# Fitting a helical minibinder to NrdR

The site on the transcriptional repressor NrdR from Bdellovibrionota poses a mixed chemical problem. Aromatic and aliphatic side chains lie beside a cluster of lysines and arginines, so a binder has to cover a greasy surface while accommodating positive charges and exposed backbone groups. The starting minibinder has 65 residues and meets this surface with two helices.

Target sequence: MYCPSCNAQETKVIDSRHLSDGLAVRRRRECLECGKRFTTYEKLQLQMPVIVKNDKRREPYNREKISKGIYKASQKRPVTTSDLNRLIDEIERALAENFPGEVSAKIVGEVTMQKLYQLDPVAYVRFASFYWSFKDINGFVDSLQKSIEKISISKGKHGEPGQLQQ

Starting binder sequence: SPYDGMSYPELAARGVELHGEYRALMIREYYGLGDDSGEMAAYDRAYDRVRDEWTEVLERLFRAQ

Predicted starting complex, target first:
Amino acid sequence: MYCPSCNAQETKVIDSRHLSDGLAVRRRRECLECGKRFTTYEKLQLQMPVIVKNDKRREPYNREKISKGIYKASQKRPVTTSDLNRLIDEIERALAENFPGEVSAKIVGEVTMQKLYQLDPVAYVRFASFYWSFKDINGFVDSLQKSIEKISISKGKHGEPGQLQQ
Amino acid sequence: SPYDGMSYPELAARGVELHGEYRALMIREYYGLGDDSGEMAAYDRAYDRVRDEWTEVLERLFRAQ
Repeated sequence: MYCPSCNAQETKVIDSRHLSDGLAVRRRRECLECGKRFTTYEKLQLQMPVIVKNDKRREPYNREKISKGIYKASQKRPVTTSDLNRLIDEIERALAENFPGEVSAKIVGEVTMQKLYQLDPVAYVRFASFYWSFKDINGFVDSLQKSIEKISISKGKHGEPGQLQQ
Repeated sequence: SPYDGMSYPELAARGVELHGEYRALMIREYYGLGDDSGEMAAYDRAYDRVRDEWTEVLERLFRAQ
């Protein structure tokens, strides 16, 4: 691993830490020439599906787009950056396992909502609100009640990611 | 908080209003804001206010369950 500061070829690992699911390793390194310390990540490269948009255009999967929406929905909520990154890793694994070639953007949104649901119900409702449209109070109350029922079922079924159907 | 004394129907009605405002602000940001710093600052204030109020209503609606 080349030093990012002086381009020396010799660096030593001074710390290694497996991330929660074992699919990545974080390493703290020190350059033997200039003493600069820096962090590297070694991660299993998942084969991510192509995203099919509502207008049928295809684009490559982009983690940063999903992260942006999740972080915005989680503003001022009692969730850590580590919790959010773990949730994104779970989303990516679910997409790679269940949709090896293509997946609709709608399905990606649904998987994301299911994971946020288990993490923080307010973040879930903020994220889902872009897709919800209510004509009256009864529609809002019904959607909120269904969300509460899903929270209860998910907690009782421990770890179930939700069904991914087209 | 003005929401502490509200009944469930009053909280739900307020929730519908705030959802509409929150969604409208998300749509405005999605389609882009201008480069005018005054317009951006006004947007940020409106977004922060609506988000915080809606969060208060949502938390109370969840507790009422």

All structures and outcomes here are computed predictions, and none has been checked by experiment. Each design modifies the baseline, meaning the best binder so far, and is compared with it.

## 1. L61M

Binder Leu61, in helix 2, rests against target Phe140 and Leu144. With L61M in place, the binder is predicted to underperform the baseline. No reliable pose emerges, and leucine stays. Its compact, branched shape may suit this patch better than a flexible methionine.

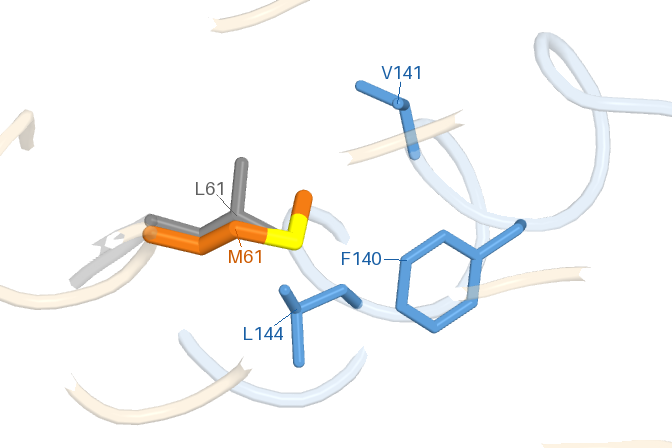
L61M, with the old side chain in gray, the new one in orange, and target Phe140, Val141 and Leu144 in blue. Here and below, any dashes link polar atoms that lie close in one sampled model; the text follows the consensus of the predictions, so the two can differ.

## 2. R51E

Binder Arg51, in helix 2, hydrogen-bonds to target Gln75 and lies against Lys76 and Arg126, which share its charge. The computed outcome of R51E for target engagement is a loss, so arginine is kept. Charge reversal looks attractive on paper, but the variant cannot be placed with confidence. Arginine's reach and hydrogen bond may outweigh the repulsion.

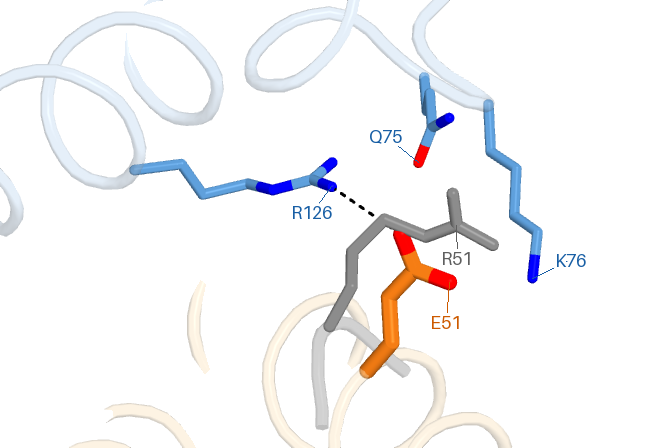
R51E beside target Gln75, Lys76 and Arg126.

## 3. M26L

Binder Met26, in helix 1, touches target Phe130. The takeaway for M26L is that predicted binding improves greatly, and this becomes the baseline.

Leu26 keeps Phe130 and adds target Lys72 and Ser129, suggesting that a branched side chain fills this space better. Elsewhere, binder Tyr8 trades packing against target Val141 for Leu144 and gains hydrogen bonds to the backbones of Val141 and Gln145. Binder Val16 and His19 lose touch with target Phe140 and Phe134, respectively.

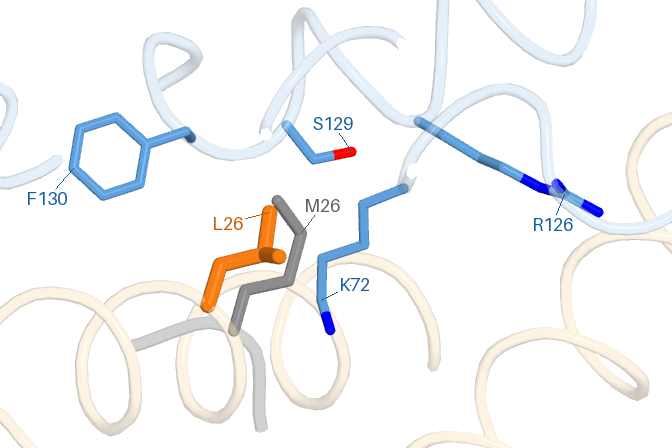
M26L among target Lys72, Arg126, Ser129 and Phe130.

## 4. E59V

Binder Glu59, in helix 2, forms a salt bridge with target Arg77. Given E59V, modelled binding drops sharply, and the baseline stands. The bound arrangement is uncertain, but valine cannot pair with arginine's charge, which probably accounts for the loss.

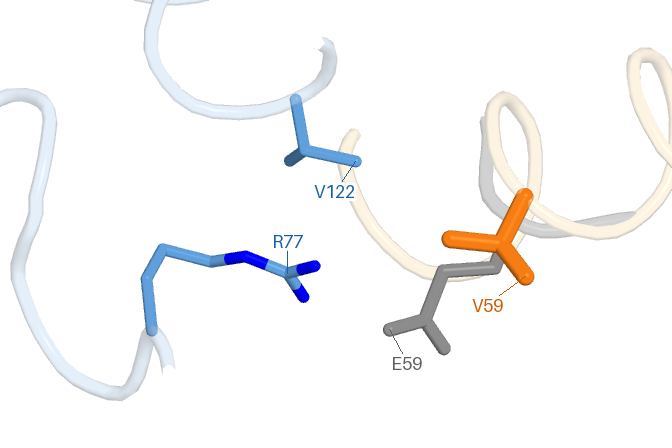
E59V laid onto the earlier design's pose, near target Arg77 and Val122.

## 5. Y22F

Binder Tyr22, in helix 1, lies against target Arg126 and Ser129. Taken on its own, Y22F is predicted to strongly disfavor binding, so tyrosine stays. Removing just the hydroxyl leaves no dependable pose. That group may suit the polar surroundings, though no specific hydrogen bond explains the result.

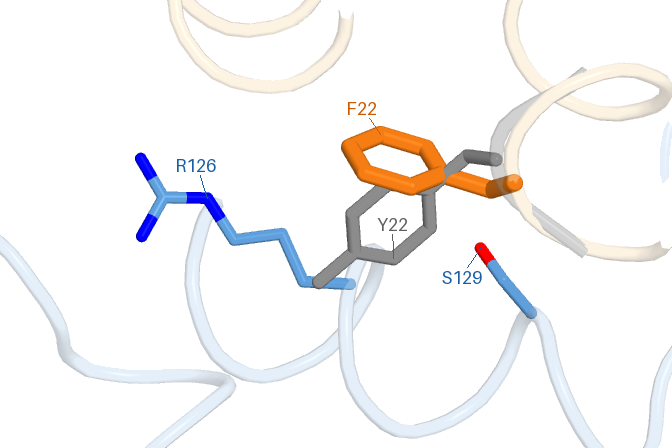
Y22F overlaid on the earlier pose, with target Arg126 and Ser129.

## 6. I27L

Binder Ile27, in helix 1, contacts target Phe130. For I27L, the computed binding verdict is favorable, and the substitution is carried forward. Leu27 has the same partner, so the contacts alone do not explain the gain. Leucine's greater preference for helices may contribute.

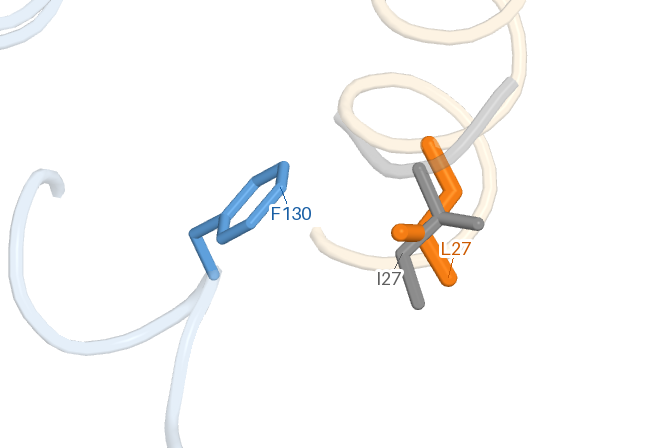
I27L next to target Phe130.

## 7. V16L, Y30P and T55S

In binder helix 1, Val16 touches target Phe134 and Ile137, and Tyr30 touches target Phe130. In helix 2, Thr55 hydrogen-bonds to target Arg126. With V16L, Y30P and T55S in place, the binder is expected to fall far short of the baseline, and none is kept. No convincing complex forms in the model. Proline could disrupt helix 1, but its effect cannot be separated from the others.

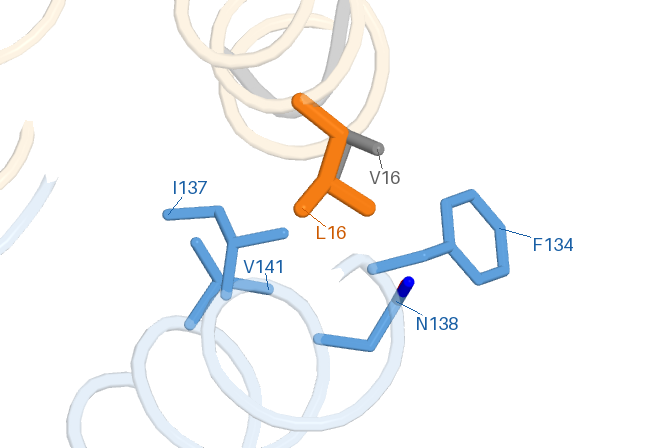
V16L superimposed on the earlier pose, near target Phe134, Ile137, Asn138 and Val141.

## 8. V16F, Y43W and W54F

Binder Val16 meets target Phe134 and Ile137. In helix 2, Tyr43 grazes target Lys72, while Trp54 contacts target Val125 and Ile137 and hydrogen-bonds to Ser129. The predicted outcome of V16F, Y43W and W54F together is improved engagement, and all three enter the baseline.

Phe16 spreads across target Phe134, Lys135, Asp136, Ile137 and Phe140. Phe54 sits against target Val125, Arg126 and Phe140, and Trp43 stays marginal at Lys72. Binder His19 picks up target Phe134 and Phe140, and binder Arg23 gains a hydrogen bond to the Ser129 backbone. Binder Tyr8 gives up its backbone hydrogen bonds and its contact with target Gln145. Fuller aromatic packing plausibly helps, though no single substitution can take the credit.

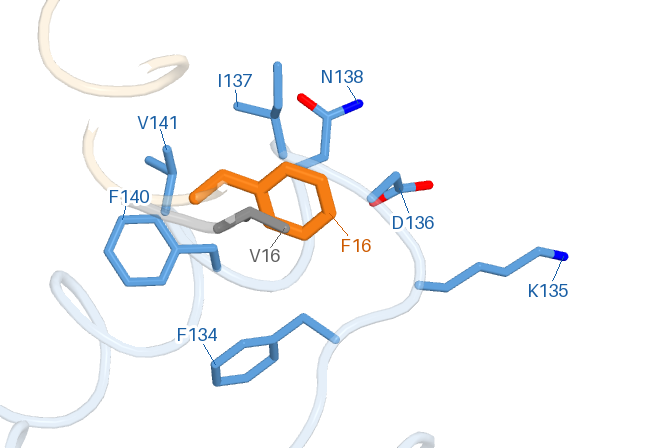
V16F with target residues including Phe134, Lys135, Asp136, Ile137 and Phe140.

## 9. E59K

In this baseline, binder Glu59 both leans on target Arg77 and pairs with its charge. The takeaway for E59K is that computed binding deteriorates severely, so glutamate remains. The variant has no well-defined pose. Lysine presumably forfeits the salt bridge, as valine does, and may add repulsion.

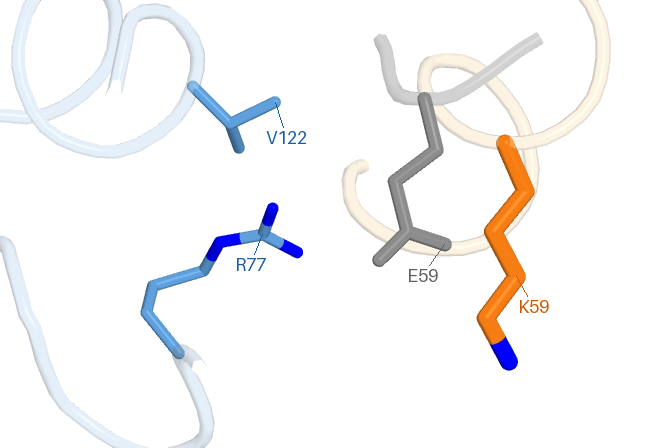
E59K placed on the earlier pose, beside target Arg77 and Val122.

## 10. Y31A

Binder Tyr31, in helix 1, makes no lasting contact with the target. Given Y31A, predicted binding stays about level, and the baseline keeps tyrosine. Ala31 also lacks a steady partner, consistent with a position outside the working interface.

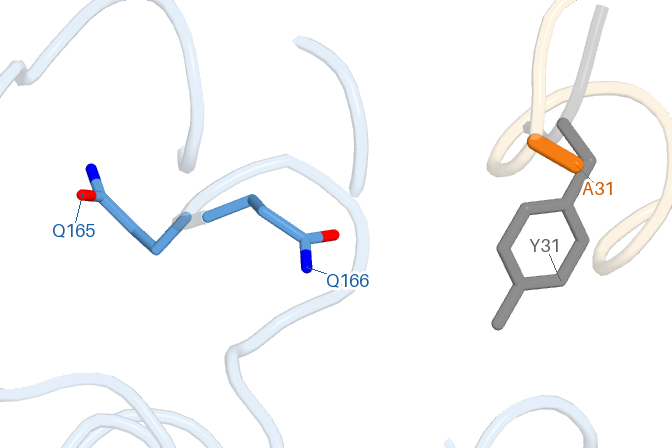
Y31A, with target Gln165 and Gln166 drawn.

## 11. H19M

Binder His19, in helix 1, hydrogen-bonds to the backbone of target Trp132 and nestles against Ser129, Phe134 and Phe140. By itself, H19M appears in the model to disfavor binding heavily, and it is set aside.

Met19 retains only Phe140. Binder Arg23, Leu26 and Phe54 also lose target Trp132, Ser129 and Phe140, respectively. Histidine's ring and hydrogen bond probably help hold the surrounding interface in register.

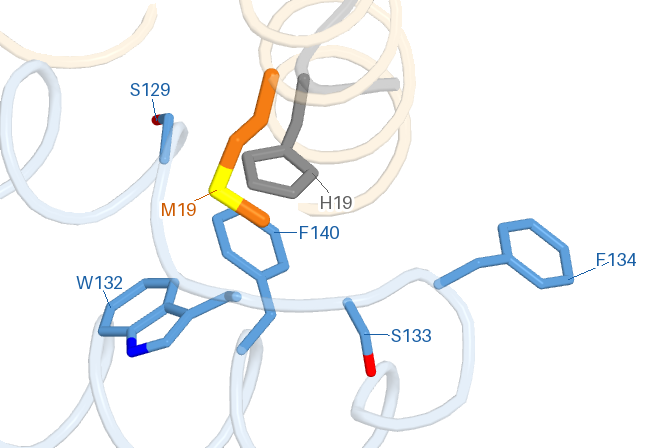
H19M among target Ser129, Trp132, Ser133, Phe134 and Phe140.

## 12. E59V

Binder Glu59 still pairs with target Arg77, and valine now replaces it in the baseline from design 8. For E59V in this setting, the predicted verdict is strongly unfavorable, and glutamate is retained. Again there is no trustworthy pose, suggesting that the intervening substitutions cannot make up for the salt bridge.

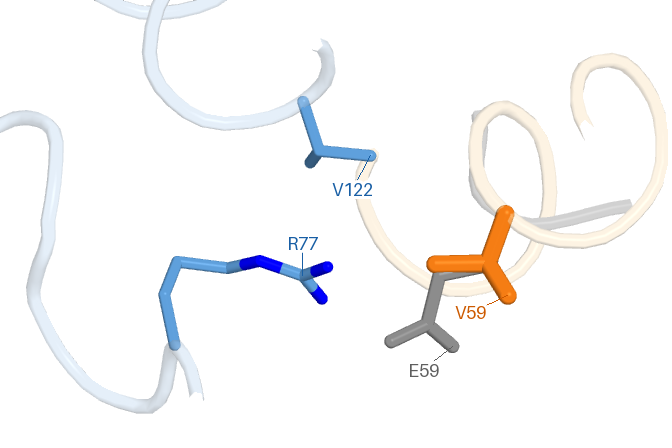
E59V mapped onto the earlier pose, alongside target Arg77 and Val122.

## 13. T55A

Binder Thr55 touches target Arg77 and hydrogen-bonds to Arg126. With T55A in place, the binder is predicted to trail the baseline by a wide margin, so threonine stays. The variant's placement is unresolved. Alanine lacks both the hydroxyl and some bulk, and either could matter between these arginines.

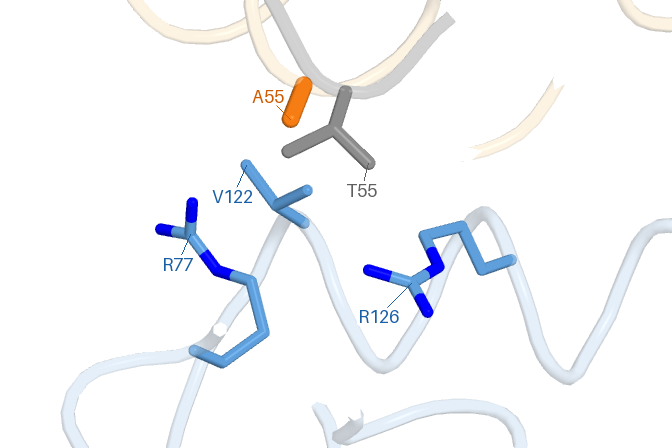
T55A laid over the earlier pose, with target Arg77, Val122 and Arg126.

## 14. F16A, L27I and S37P

Binder Phe16 covers target Phe134 through Ile137 as well as Phe140. Binder Leu27 meets target Phe130, and Ser37, in helix 2, has no stable partner. The modelled outcome of F16A, L27I and S37P is a large loss of engagement, leaving the baseline unchanged.

Ala16 and Pro37 make no persistent contact, and Ile27 only brushes Phe130, although binder Tyr47 gains a hydrogen bond to target Gln75. Lost hydrophobic coverage is a likely cause, and design 6 also points to leucine at position 27, but the individual costs are unknown.

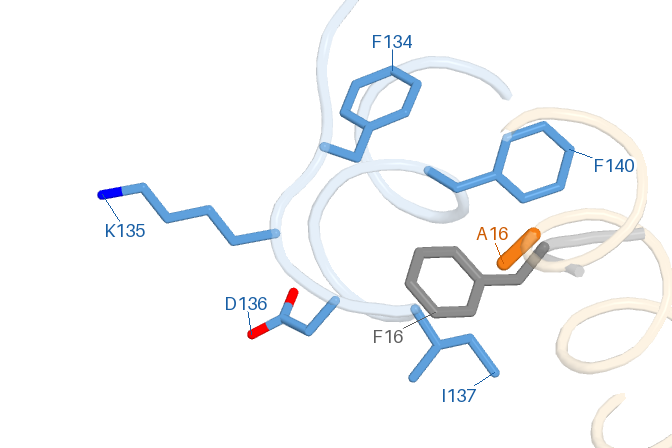
F16A facing target Phe134, Lys135, Asp136, Ile137 and Phe140.

## 15. Y47R, L58I and F62L

Along binder helix 2, Tyr47 contacts target Lys72, Leu58 contacts target Val122 and Val125, and Phe62 covers both valines plus target Pro121 and Leu144. The takeaway for Y47R, L58I and F62L is that expected binding deteriorates greatly, and none is adopted. Without a credible pose, the cause stays open. Arginine may repel Lys72, while the other substitutions may loosen the hydrophobic fit.

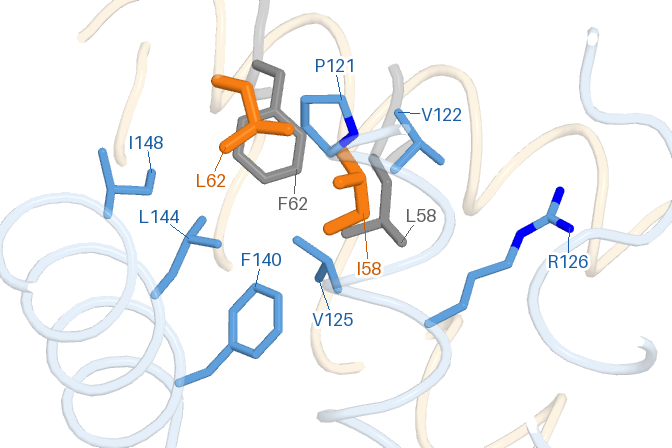
F62L and L58I near target residues including Pro121, Val122, Val125 and Leu144.

## 16. L61E

Binder Leu61 still sits against target Phe140 and Leu144. Given L61E, computed binding drops steeply, and leucine is kept. The model settles on no clear complex. Burying a carboxylate here is probably costly, and together with L61M this suggests that both shape and nonpolar character matter.

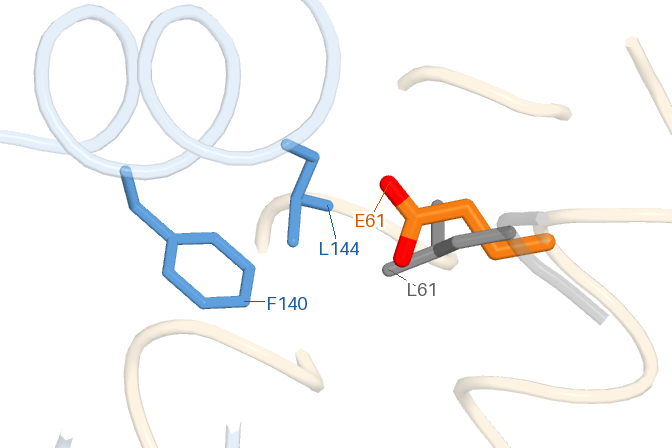
L61E overlaid on the earlier pose, beside target Phe140 and Leu144.

## The final binder

Design 8 is the best overall, carrying V16F, M26L, I27L, Y43W and W54F. It is predicted to bind far better than the starting binder, and its interface is modelled with confidence.

Final binder sequence: SPYDGMSYPELAARGFELHGEYRALLLREYYGLGDDSGEMAAWDRAYDRVRDEFTEVLERLFRAQ

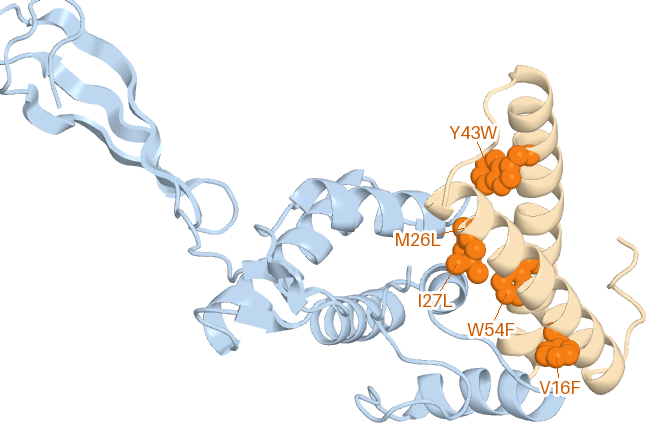
The final complex, with the target in pale blue, the binder in pale orange, and side chains that differ from the start as orange spheres.

## What this target wants

On binder helix 1, the predictions favor leucines at positions 26 and 27 against target Phe130, histidine at 19 to reach the target Trp132 backbone, and tyrosine at 22 beside target Arg126 and Ser129. Phenylalanines at binder positions 16 and 54 cover the region around target Phe140, though their support comes from combined substitutions.

On helix 2, the predictions favor polar partners for the basic cluster: Glu59 for target Arg77, Thr55 for target Arg126, and Arg51 for target Gln75 despite the nearby positive charges. The hydrophobic patch is best served by binder Leu61 and, less certainly, Leu58 and Phe62. Binder Glu29 and Asp52 form salt bridges with target Lys72 and Lys76, but neither is varied here.

The models argue against removing the negative charge at binder position 59, introducing one at 51 or 61, or stripping the polar groups from 19, 22 and 55. Helical prolines and a small residue at 16 are suspect, though never tested alone, whereas position 31 tolerates alanine. Overall, the predictions favor closely fitted hydrophobic side chains with the polar anchors left intact.